# A minibinder interface on a Streptomyces gamma-glutamyl cyclotransferase

The target is gamma-L-glutamyl-butirosin B gamma-glutamyl cyclotransferase from Streptomyces.

Target sequence: MTGSGLPFFVYGTLLPGRHNHDRFLRGRTSGERPAVLPGALLYEGPGYPYAIEGHGTVHGALVTAAPGSYAELLGILDDLEEYLGPDHPRNLYERVVRRAVPVNGPGSGEPVRAWVYFAAAAVTRSLRTGGTPVPGGNWLTRPPPPAPRTP

The starting design is a minibinder of 67 residues: MKKIKVTAKSIEQALIKAMRYVLYELKDGENARPYARILREGLRENKGKVEVIRIKLKGFIFYIKLP

Predicted starting complex, target first:
């Protein structure tokens, strides 16, 4: 039961105000707190971001499952993020435990163990060699992508 | 339909390049993940089987070359 009851650090389309992914969280959470994830870098993806390990900070939120909803929420998020178990070769994301830091309210500044979905190994390799970083590590404040060019 | 050629070194690079076109066609609040999933699966199913992978999506025909 390692990690049972841990909050989730989210940094992309599951953030508050993101319509489709908020549906997966609404009614299943008891708390959402702004937070940062040190030791991480944020990259552009295909309409949703990827986080990887690196020397940087990613902005997001800590989300706590509502009482009785933890197992359901974990399953929904694993499915959404295409996580098939540790180091599975078809993973899109890898679910790991990291320390996130709440940025306001009680206990701000105190690291909290949380589940984080990092890009899986194959995706990480692609991002390191040709990905587009999100400046400042903040998905909500990123500039819009450039308009597509005719080939 | 608009024809778009994409050359990339990996499935993920091809996906990101192609999805830039799809994203401009999405309605406000429309979720990109289903389109990304369709593209990724089409690339996975065809990589190494044909020289150019052809995928129709969201008013585009993508012609995708992978190594």
């Amino acid at each position: 039961m390692t990690g049972s009851g841990l909050p989730f650090f989210v940094y992309g389309t599951l953030l508050p105000g993101r319509h489709n992914h908020d549906r997966f969280l609404r009614g299943r959470t008891s708390g959402e707190r702004p937070a940062v994830l040190p030791g991480a870098l944020l990259y552009e993806g295909p309409g949703y971001p990827y986080a990887i390990e690196g020397h940087g900070t990613v902005h997001g939120a800590l989300v706590t499952a509502a009482p009785g909803s933890y197992a359901e929420l974990l399953g929904i998020l694993d499915d959404l993020e295409e996580y098939l178990g540790p180091d599975h070769p078809r993973n899109l994301y890898e679910r790991v435990v990291r320390r996130a830091v709440p940025v306001n309210g009680p206990g701000s500044g105190e690291p909290v163990r949380a589940w984080v979905y990092f890009a899986a190994a194959a995706v990480t390799r692609s991002l390191r060699t040709g990905g587009t970083p999100v400046p400042g590590g903040n998905w909500l404040t990123r500039p819009p992508p450039p308009a597509p060019r005719t080939p | 339909m608009k024809k778009i050629k994409v050359t990339a070194k990996s499935i993920e690079q091809a996906l990101i390049k192609a999805m830039r076109y799809v994203l401009y066609e999405l309605k406000d609040g429309e979720n990109a993940r289903p389109y990304a999933r369709i593209l990724r699966e089409g690339l996975r199913e065809n990589k190494g089987k044909v020289e150019v992978i052809r995928i129709k999506l969201k008013g585009f025909i993508f012609y995708i070359k992978l190594p």

The site on the target includes a loop running from Gly45 to Tyr48 and the strand residue Tyr50. Around these lie Leu80, the acidic Glu81 and Glu82, Arg90 and Leu92, a helix bearing Val123 and Ser126, and a proline-rich tail. The starting binder meets this surface mainly through two helices.

Each design below makes one substitution in the working design, meaning the highest-ranked sequence up to that point. Every structure is predicted, and all statements about binding are inferred from those structures without any measurement.

## Helix 2 and the target's tyrosines

The first design, Arg40Lys in binder helix 2, ranks far lower than the start. The arginine donates hydrogen bonds to target Tyr48 and Tyr50 and rests against Leu92, whereas the lysine variant cannot be placed on the target with confidence. Since lysine keeps the positive charge, the reach and flat, hydrogen-bonding guanidinium group of arginine probably matter more than charge alone.

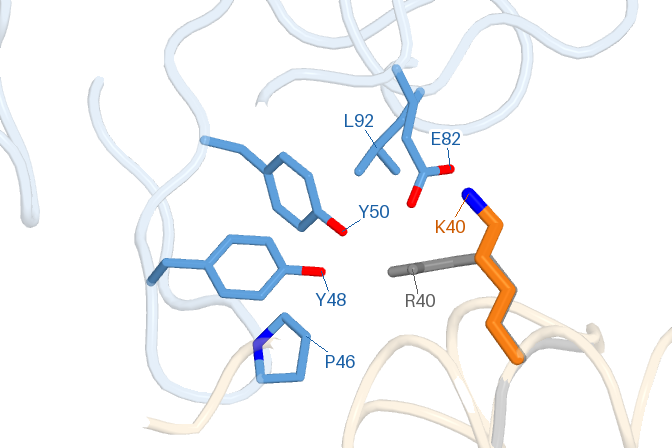
Arg40Lys laid onto the earlier pose near target Tyr48, Tyr50 and Leu92, with the old side chain in gray, the new one in orange and target residues in blue. These views use one predicted model apiece and draw its polar contacts as dashes; only those that persist from model to model count as bonds in the text.

With Arg40His, predicted binding is also greatly reduced, and no reliable arrangement of the complex emerges. Histidine is flat and can form hydrogen bonds, but it is likely too short to reach the target's tyrosines as arginine does.

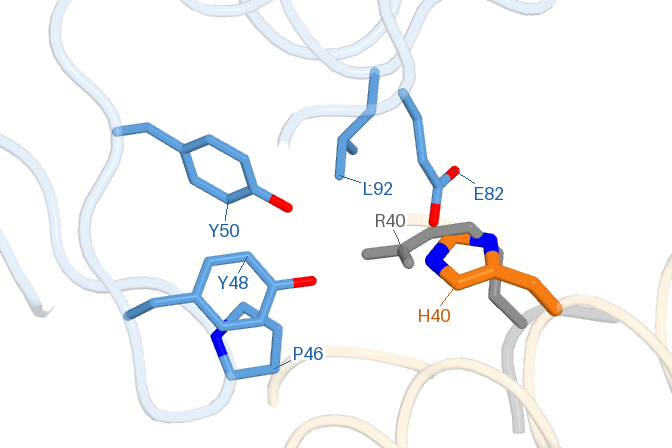
Arg40His superimposed on the earlier pose, with target Tyr48, Tyr50, Glu82 and Leu92.

Arg33Gln, two turns earlier in the same helix, is expected to give a weaker binder. Arg33 lies against target Tyr48 and Leu80, hydrogen-bonds to the Leu80 backbone and forms a salt bridge with Glu81. The variant sits differently on the target, with Gln33 bonding to Ser126 and touching Leu127, Gly130 and Gly131. This suggests that the arginine helps to set the binder's orientation, a role the shorter, neutral glutamine does not fill.

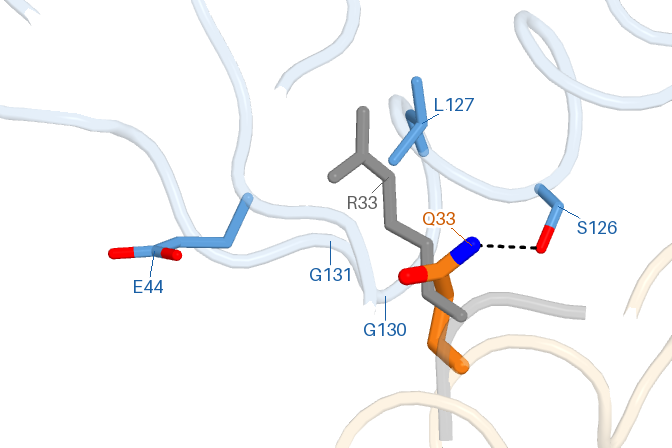
Arg33Gln, with the old binder laid onto the new pose, near target Ser126, Leu127, Gly130 and Gly131.

## Helix 1 between target Ser126 and Pro46

Gln13Asn, in binder helix 1, improves predicted binding. The glutamine only grazes target Ser126, Thr129 and Gly130, while asparagine, one methylene shorter, settles against Ser126 and hydrogen-bonds to its backbone. The shorter amide seems better matched to the gap. Elsewhere, binder Arg44 comes to lie against target Arg90, and binder Ala36 loses contact with target Tyr48. Asn13 is carried into the working design.

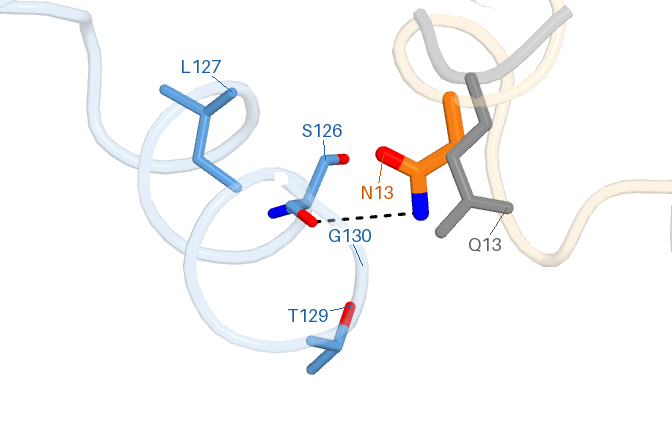
Gln13Asn beside target Ser126, Leu127, Thr129 and Gly130.

At the same position, Asn13His is predicted to be very harmful. Where asparagine engages the backbone of target Ser126, histidine leaves the binder without a dependable placement. A rigid ring may be unable to present its donor at the distance and angle that the small amide achieves.

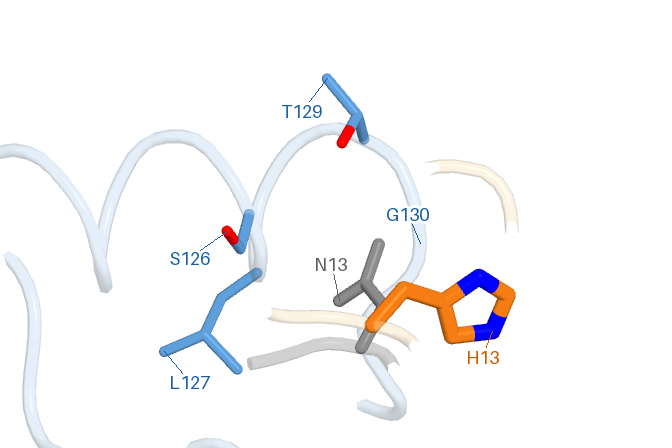
Asn13His laid onto the earlier pose, near target Ser126, Leu127, Thr129 and Gly130.

Leu15Ala, also in helix 1, ranks far below the working design. The leucine makes a nonpolar contact with target Pro46, and the alanine variant yields no trustworthy complex. A lone methyl group is probably too small to cover the proline ring, although weaker packing within the binder could also contribute.

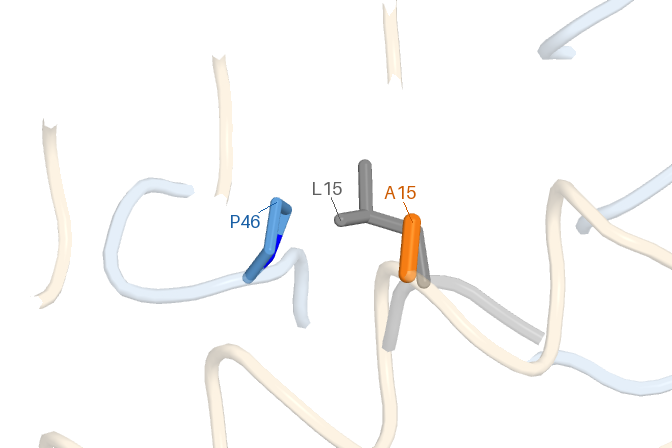
Leu15Ala superimposed on the earlier pose, with target Pro46.

Predicted binding is reduced by the neighbouring substitution Ile16Asn. Isoleucine covers target Gly45 and Pro46, but asparagine reaches only Gly45, and a polar amide is plausibly a poor partner for the proline. Other contacts shift too: binder Asn13 loses its hold on target Ser126, binder Glu12 exchanges packing against Tyr50 for Ser126, and binder Ala36 regains Tyr48.

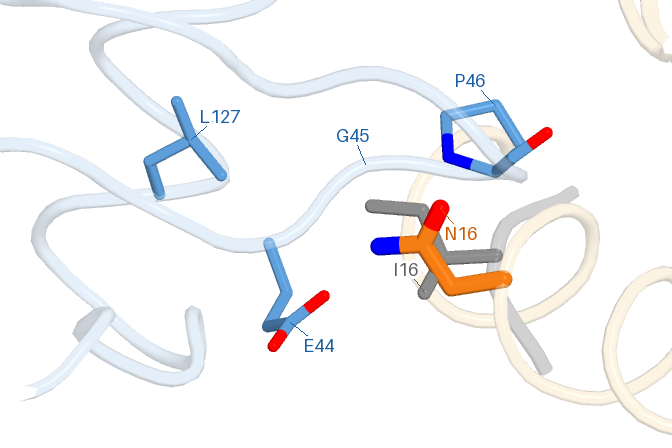
Ile16Asn with target Glu44, Gly45, Pro46 and Leu127.

## The charged side chains of helix 2

Arg44Gln is expected to make a much weaker binder. Arg44 lies against target Arg90, so removing a like charge might seem beneficial. Gln44, however, finds no stable partner, and the salt bridge between binder Glu41 and target Arg90 disappears as well. Arginines can stack when a nearby carboxylate offsets their charge, and the substitution may dismantle such a cluster.

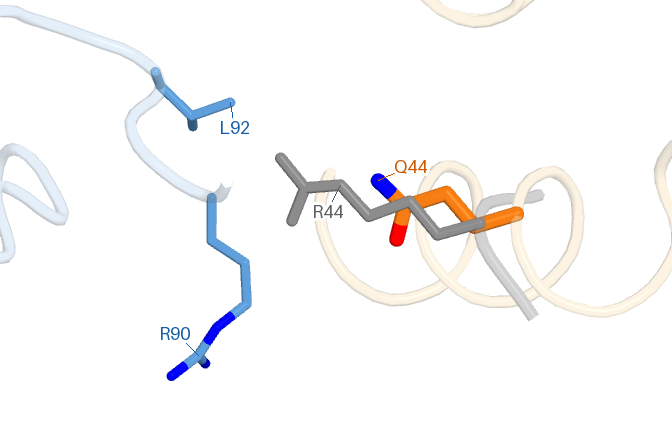
Arg44Gln near target Arg90 and Leu92.

Glu41Gly sharply reduces predicted binding. It removes the carboxylate that pairs with target Arg90, and the binder's position becomes uncertain. Glycine also tends to destabilize helices, so the loss of the salt bridge cannot be separated from a possible loosening of helix 2.

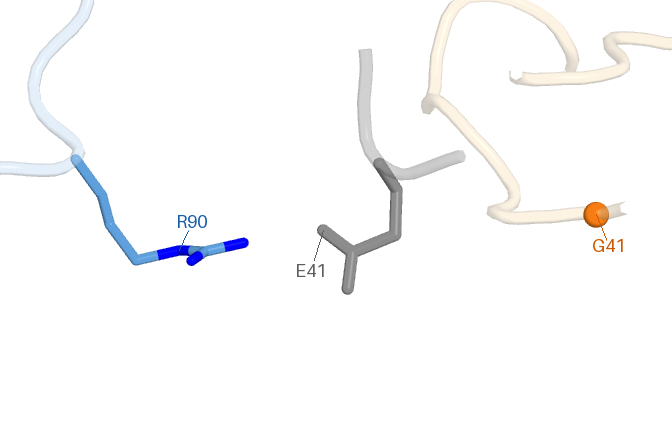
Glu41Gly laid onto the earlier pose, beside target Arg90.

The design carrying Arg37Phe ranks lower. Arg37 forms a salt bridge with target Glu82, which phenylalanine scarcely reaches. An uncharged ring offers little to a carboxylate, and this probably accounts for the decline. The working design still differs from the start only by Asn13.

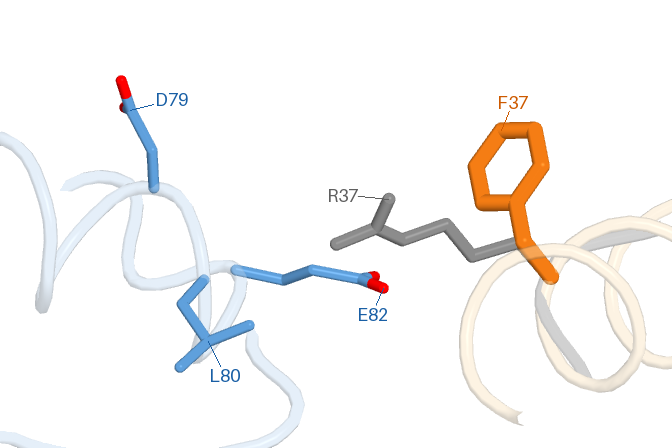
Arg37Phe with target Asp79, Leu80 and Glu82.

## Helix 1 and the connecting loop

Leu15Val is predicted to be helpful and joins the working design. Valine rests on target Pro46 just as leucine does, so the contacts do not explain the gain. Taken with the alanine result, it suggests that the position needs some nonpolar bulk, though not the full length of leucine.

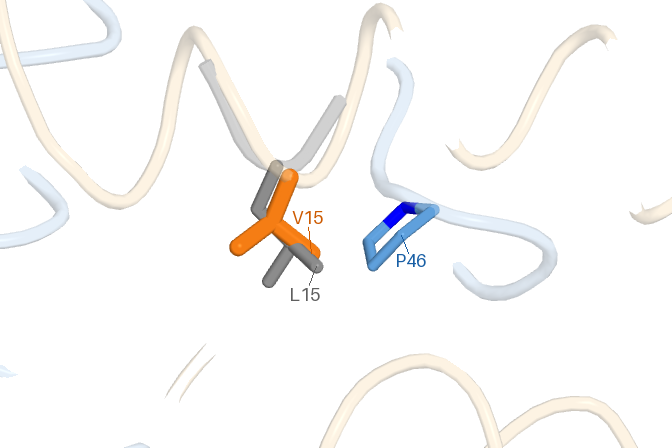
Leu15Val next to target Pro46.

Glu30Gln, in the loop between the binder's helices, leaves predicted binding essentially unchanged. Either side chain merely brushes target His19, so the charge appears to matter little in this setting. Glu30 is retained.

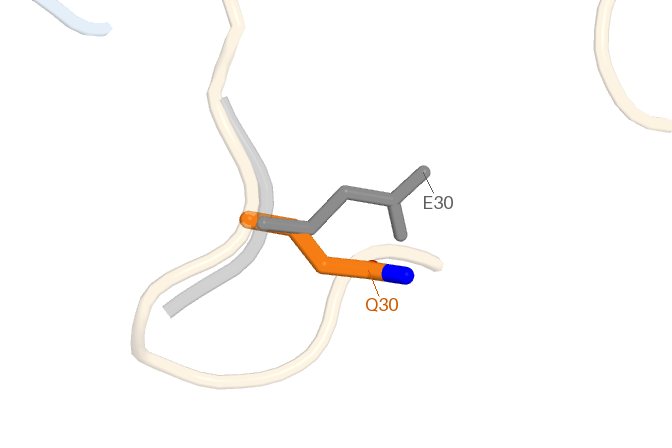
Glu30Gln, with no target residue near enough to be drawn.

A weaker binder is expected from Glu12Leu in helix 1. Glutamate hydrogen-bonds to target Tyr50 while lying against that ring and Val123. Leucine keeps the packing and extends it to Ser126 and Leu127, but cannot form the hydrogen bond. Binder Ser10 and Asn13 also lose their bonds to target Ser126. The added nonpolar contact apparently fails to compensate for the disrupted polar network.

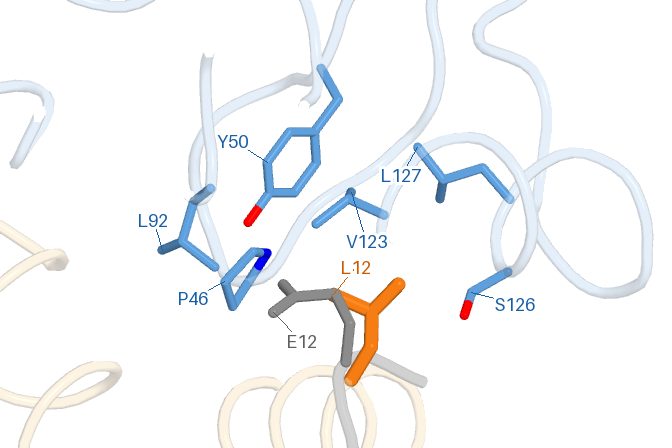
Glu12Leu among target Tyr50, Val123, Ser126 and Leu127.

## The helical faces around the target's Gly45–Tyr48 loop

Ala36Tyr, in helix 2, ranks far lower than the working design. Here the alanine sits against target Pro46 and Tyr48, and with tyrosine no convincing bound arrangement is found. The helix probably approaches the loop too closely to admit a large ring.

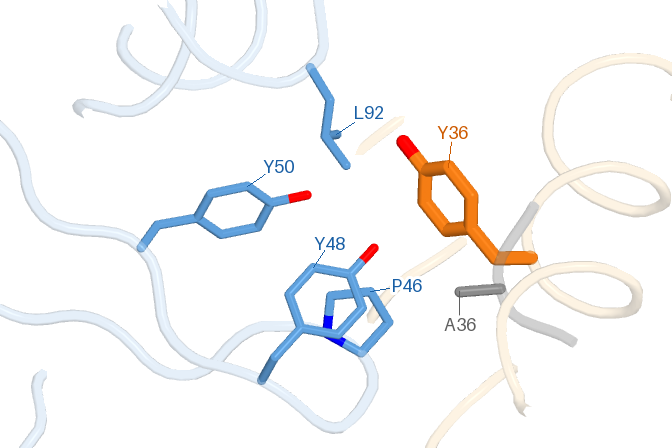
Ala36Tyr with target Pro46, Tyr48, Tyr50 and Leu92.

Arg33His is predicted to be severely harmful. The arginine's contacts with target Tyr48, Leu80 and Glu81 give way to a complex too uncertain to interpret. Histidine is shorter and mostly neutral, so this result, like that for glutamine, points to a need for length combined with positive charge.

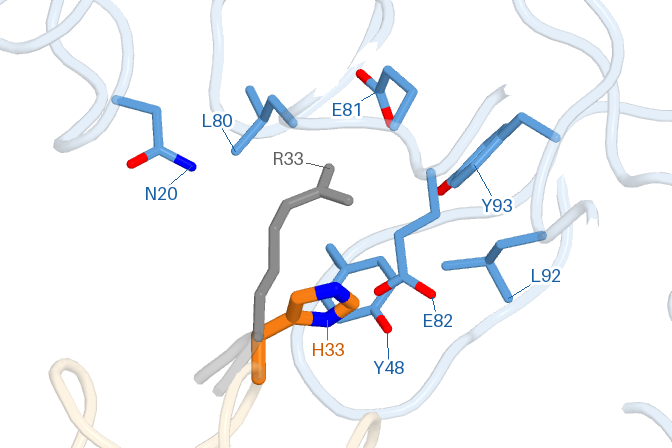
Arg33His superimposed on the earlier pose, near target Tyr48, Leu80, Glu81 and Glu82.

With Arg40Phe, predicted binding is reduced. In the current working design, Arg40 hydrogen-bonds to target Tyr48 and leans on Leu92, and phenylalanine preserves only the Leu92 contact. Binder Glu12 leaves target Tyr50 to bond with Ser126, while binder Arg44 gains a bond to the backbone of target Arg90. Nonpolar packing may explain why this variant keeps a defined pose where the lysine and histidine variants do not, although those come from an earlier working design.

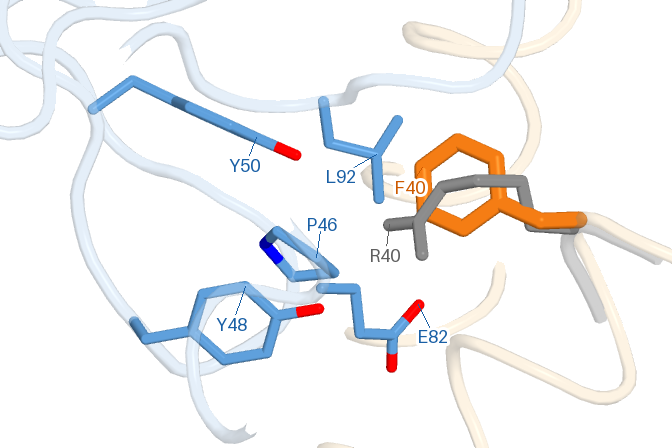
Arg40Phe near target Tyr48, Tyr50, Glu82 and Leu92.

Ile16Tyr, in helix 1, ranks about level with the working design and is not adopted. The side chain's contact moves from target Gly45 and Pro46 to Glu44 and Gly45. Meanwhile, binder Asn13 parts from target Ser126, and binder Arg33 loses its bond to the Leu80 backbone. The broad ring may supply enough packing to offset these losses, which the small, polar asparagine could not offer.

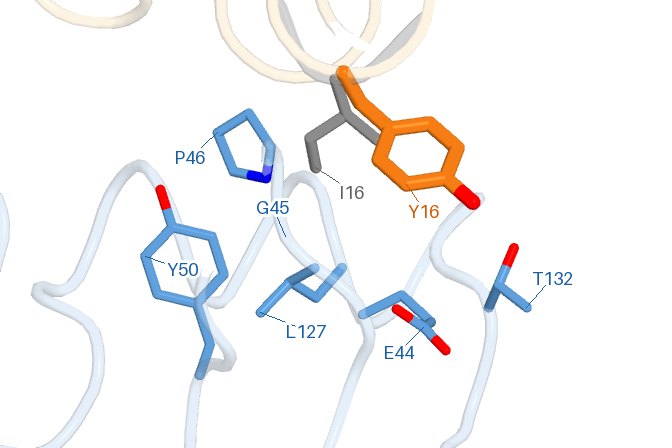
Ile16Tyr with target Glu44, Gly45, Pro46 and Leu127.

## The loop preceding helix 2

Gly29Glu is expected to give a stronger binder and is kept. Glycine makes only glancing contact with target His19, whereas glutamate reaches Arg18 and forms a salt bridge. Binder Glu30 now rests on His19, and binder Ala32 meets target Gly47 and Tyr48, although binder Leu23 loses Gly47. The new charge pair plausibly draws this edge of the binder closer to the target.

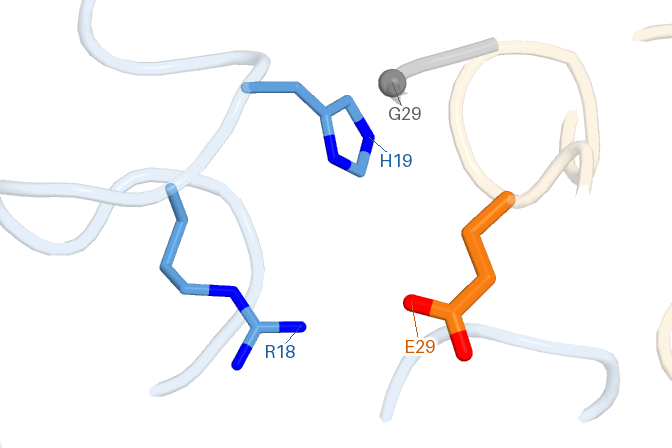
Gly29Glu, with the old binder laid onto the new pose, beside target Arg18 and His19.

## The interface as a whole

The best design overall combines Gln13Asn, Leu15Val and Gly29Glu. It ranks far higher than the start, and its interface is predicted with confidence.

Final sequence: MKKIKVTAKSIENAVIKAMRYVLYELKDEENARPYARILREGLRENKGKVEVIRIKLKGFIFYIKLP

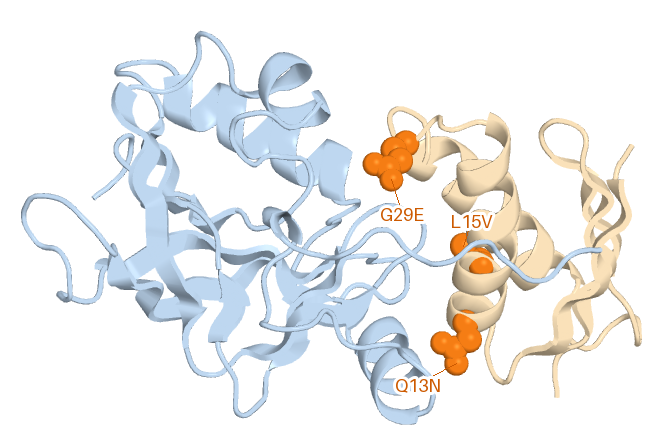
The whole final complex, with the target in pale blue, the binder in pale orange and the side chains that differ from the start as orange spheres.

In this complex, binder Ile4, Arg20, Tyr21 and Tyr24 also engage the target's proline-rich tail, and binder Met19 touches Pro46. None of these positions is varied, so their importance is untested.

On helix 2, the predictions favor arginine at binder positions 33 and 40, where it reaches target Tyr48 together with Leu80 and Glu81 or with Leu92, and a small residue at position 36 between them. They also favor keeping Arg37, Glu41 and Arg44, even though the contacts these make with target Glu82 and Arg90 in earlier designs are not evident in the final complex.

On helix 1, the target's Gly45 and Pro46 are best matched by nonpolar bulk, with valine preferred at binder position 15 and isoleucine or tyrosine accepted at 16. The adjoining polar patch calls for glutamate at 12 to bond with target Tyr50 and a compact asparagine at 13 against Ser126. In the binder's loop, glutamate at 29 complements target Arg18. The predictions disfavor rings at positions 13 and 36, alanine at 15, a small polar residue at 16, glycine at 41, and the exchange of a hydrogen bond or salt bridge for a purely hydrophobic side chain.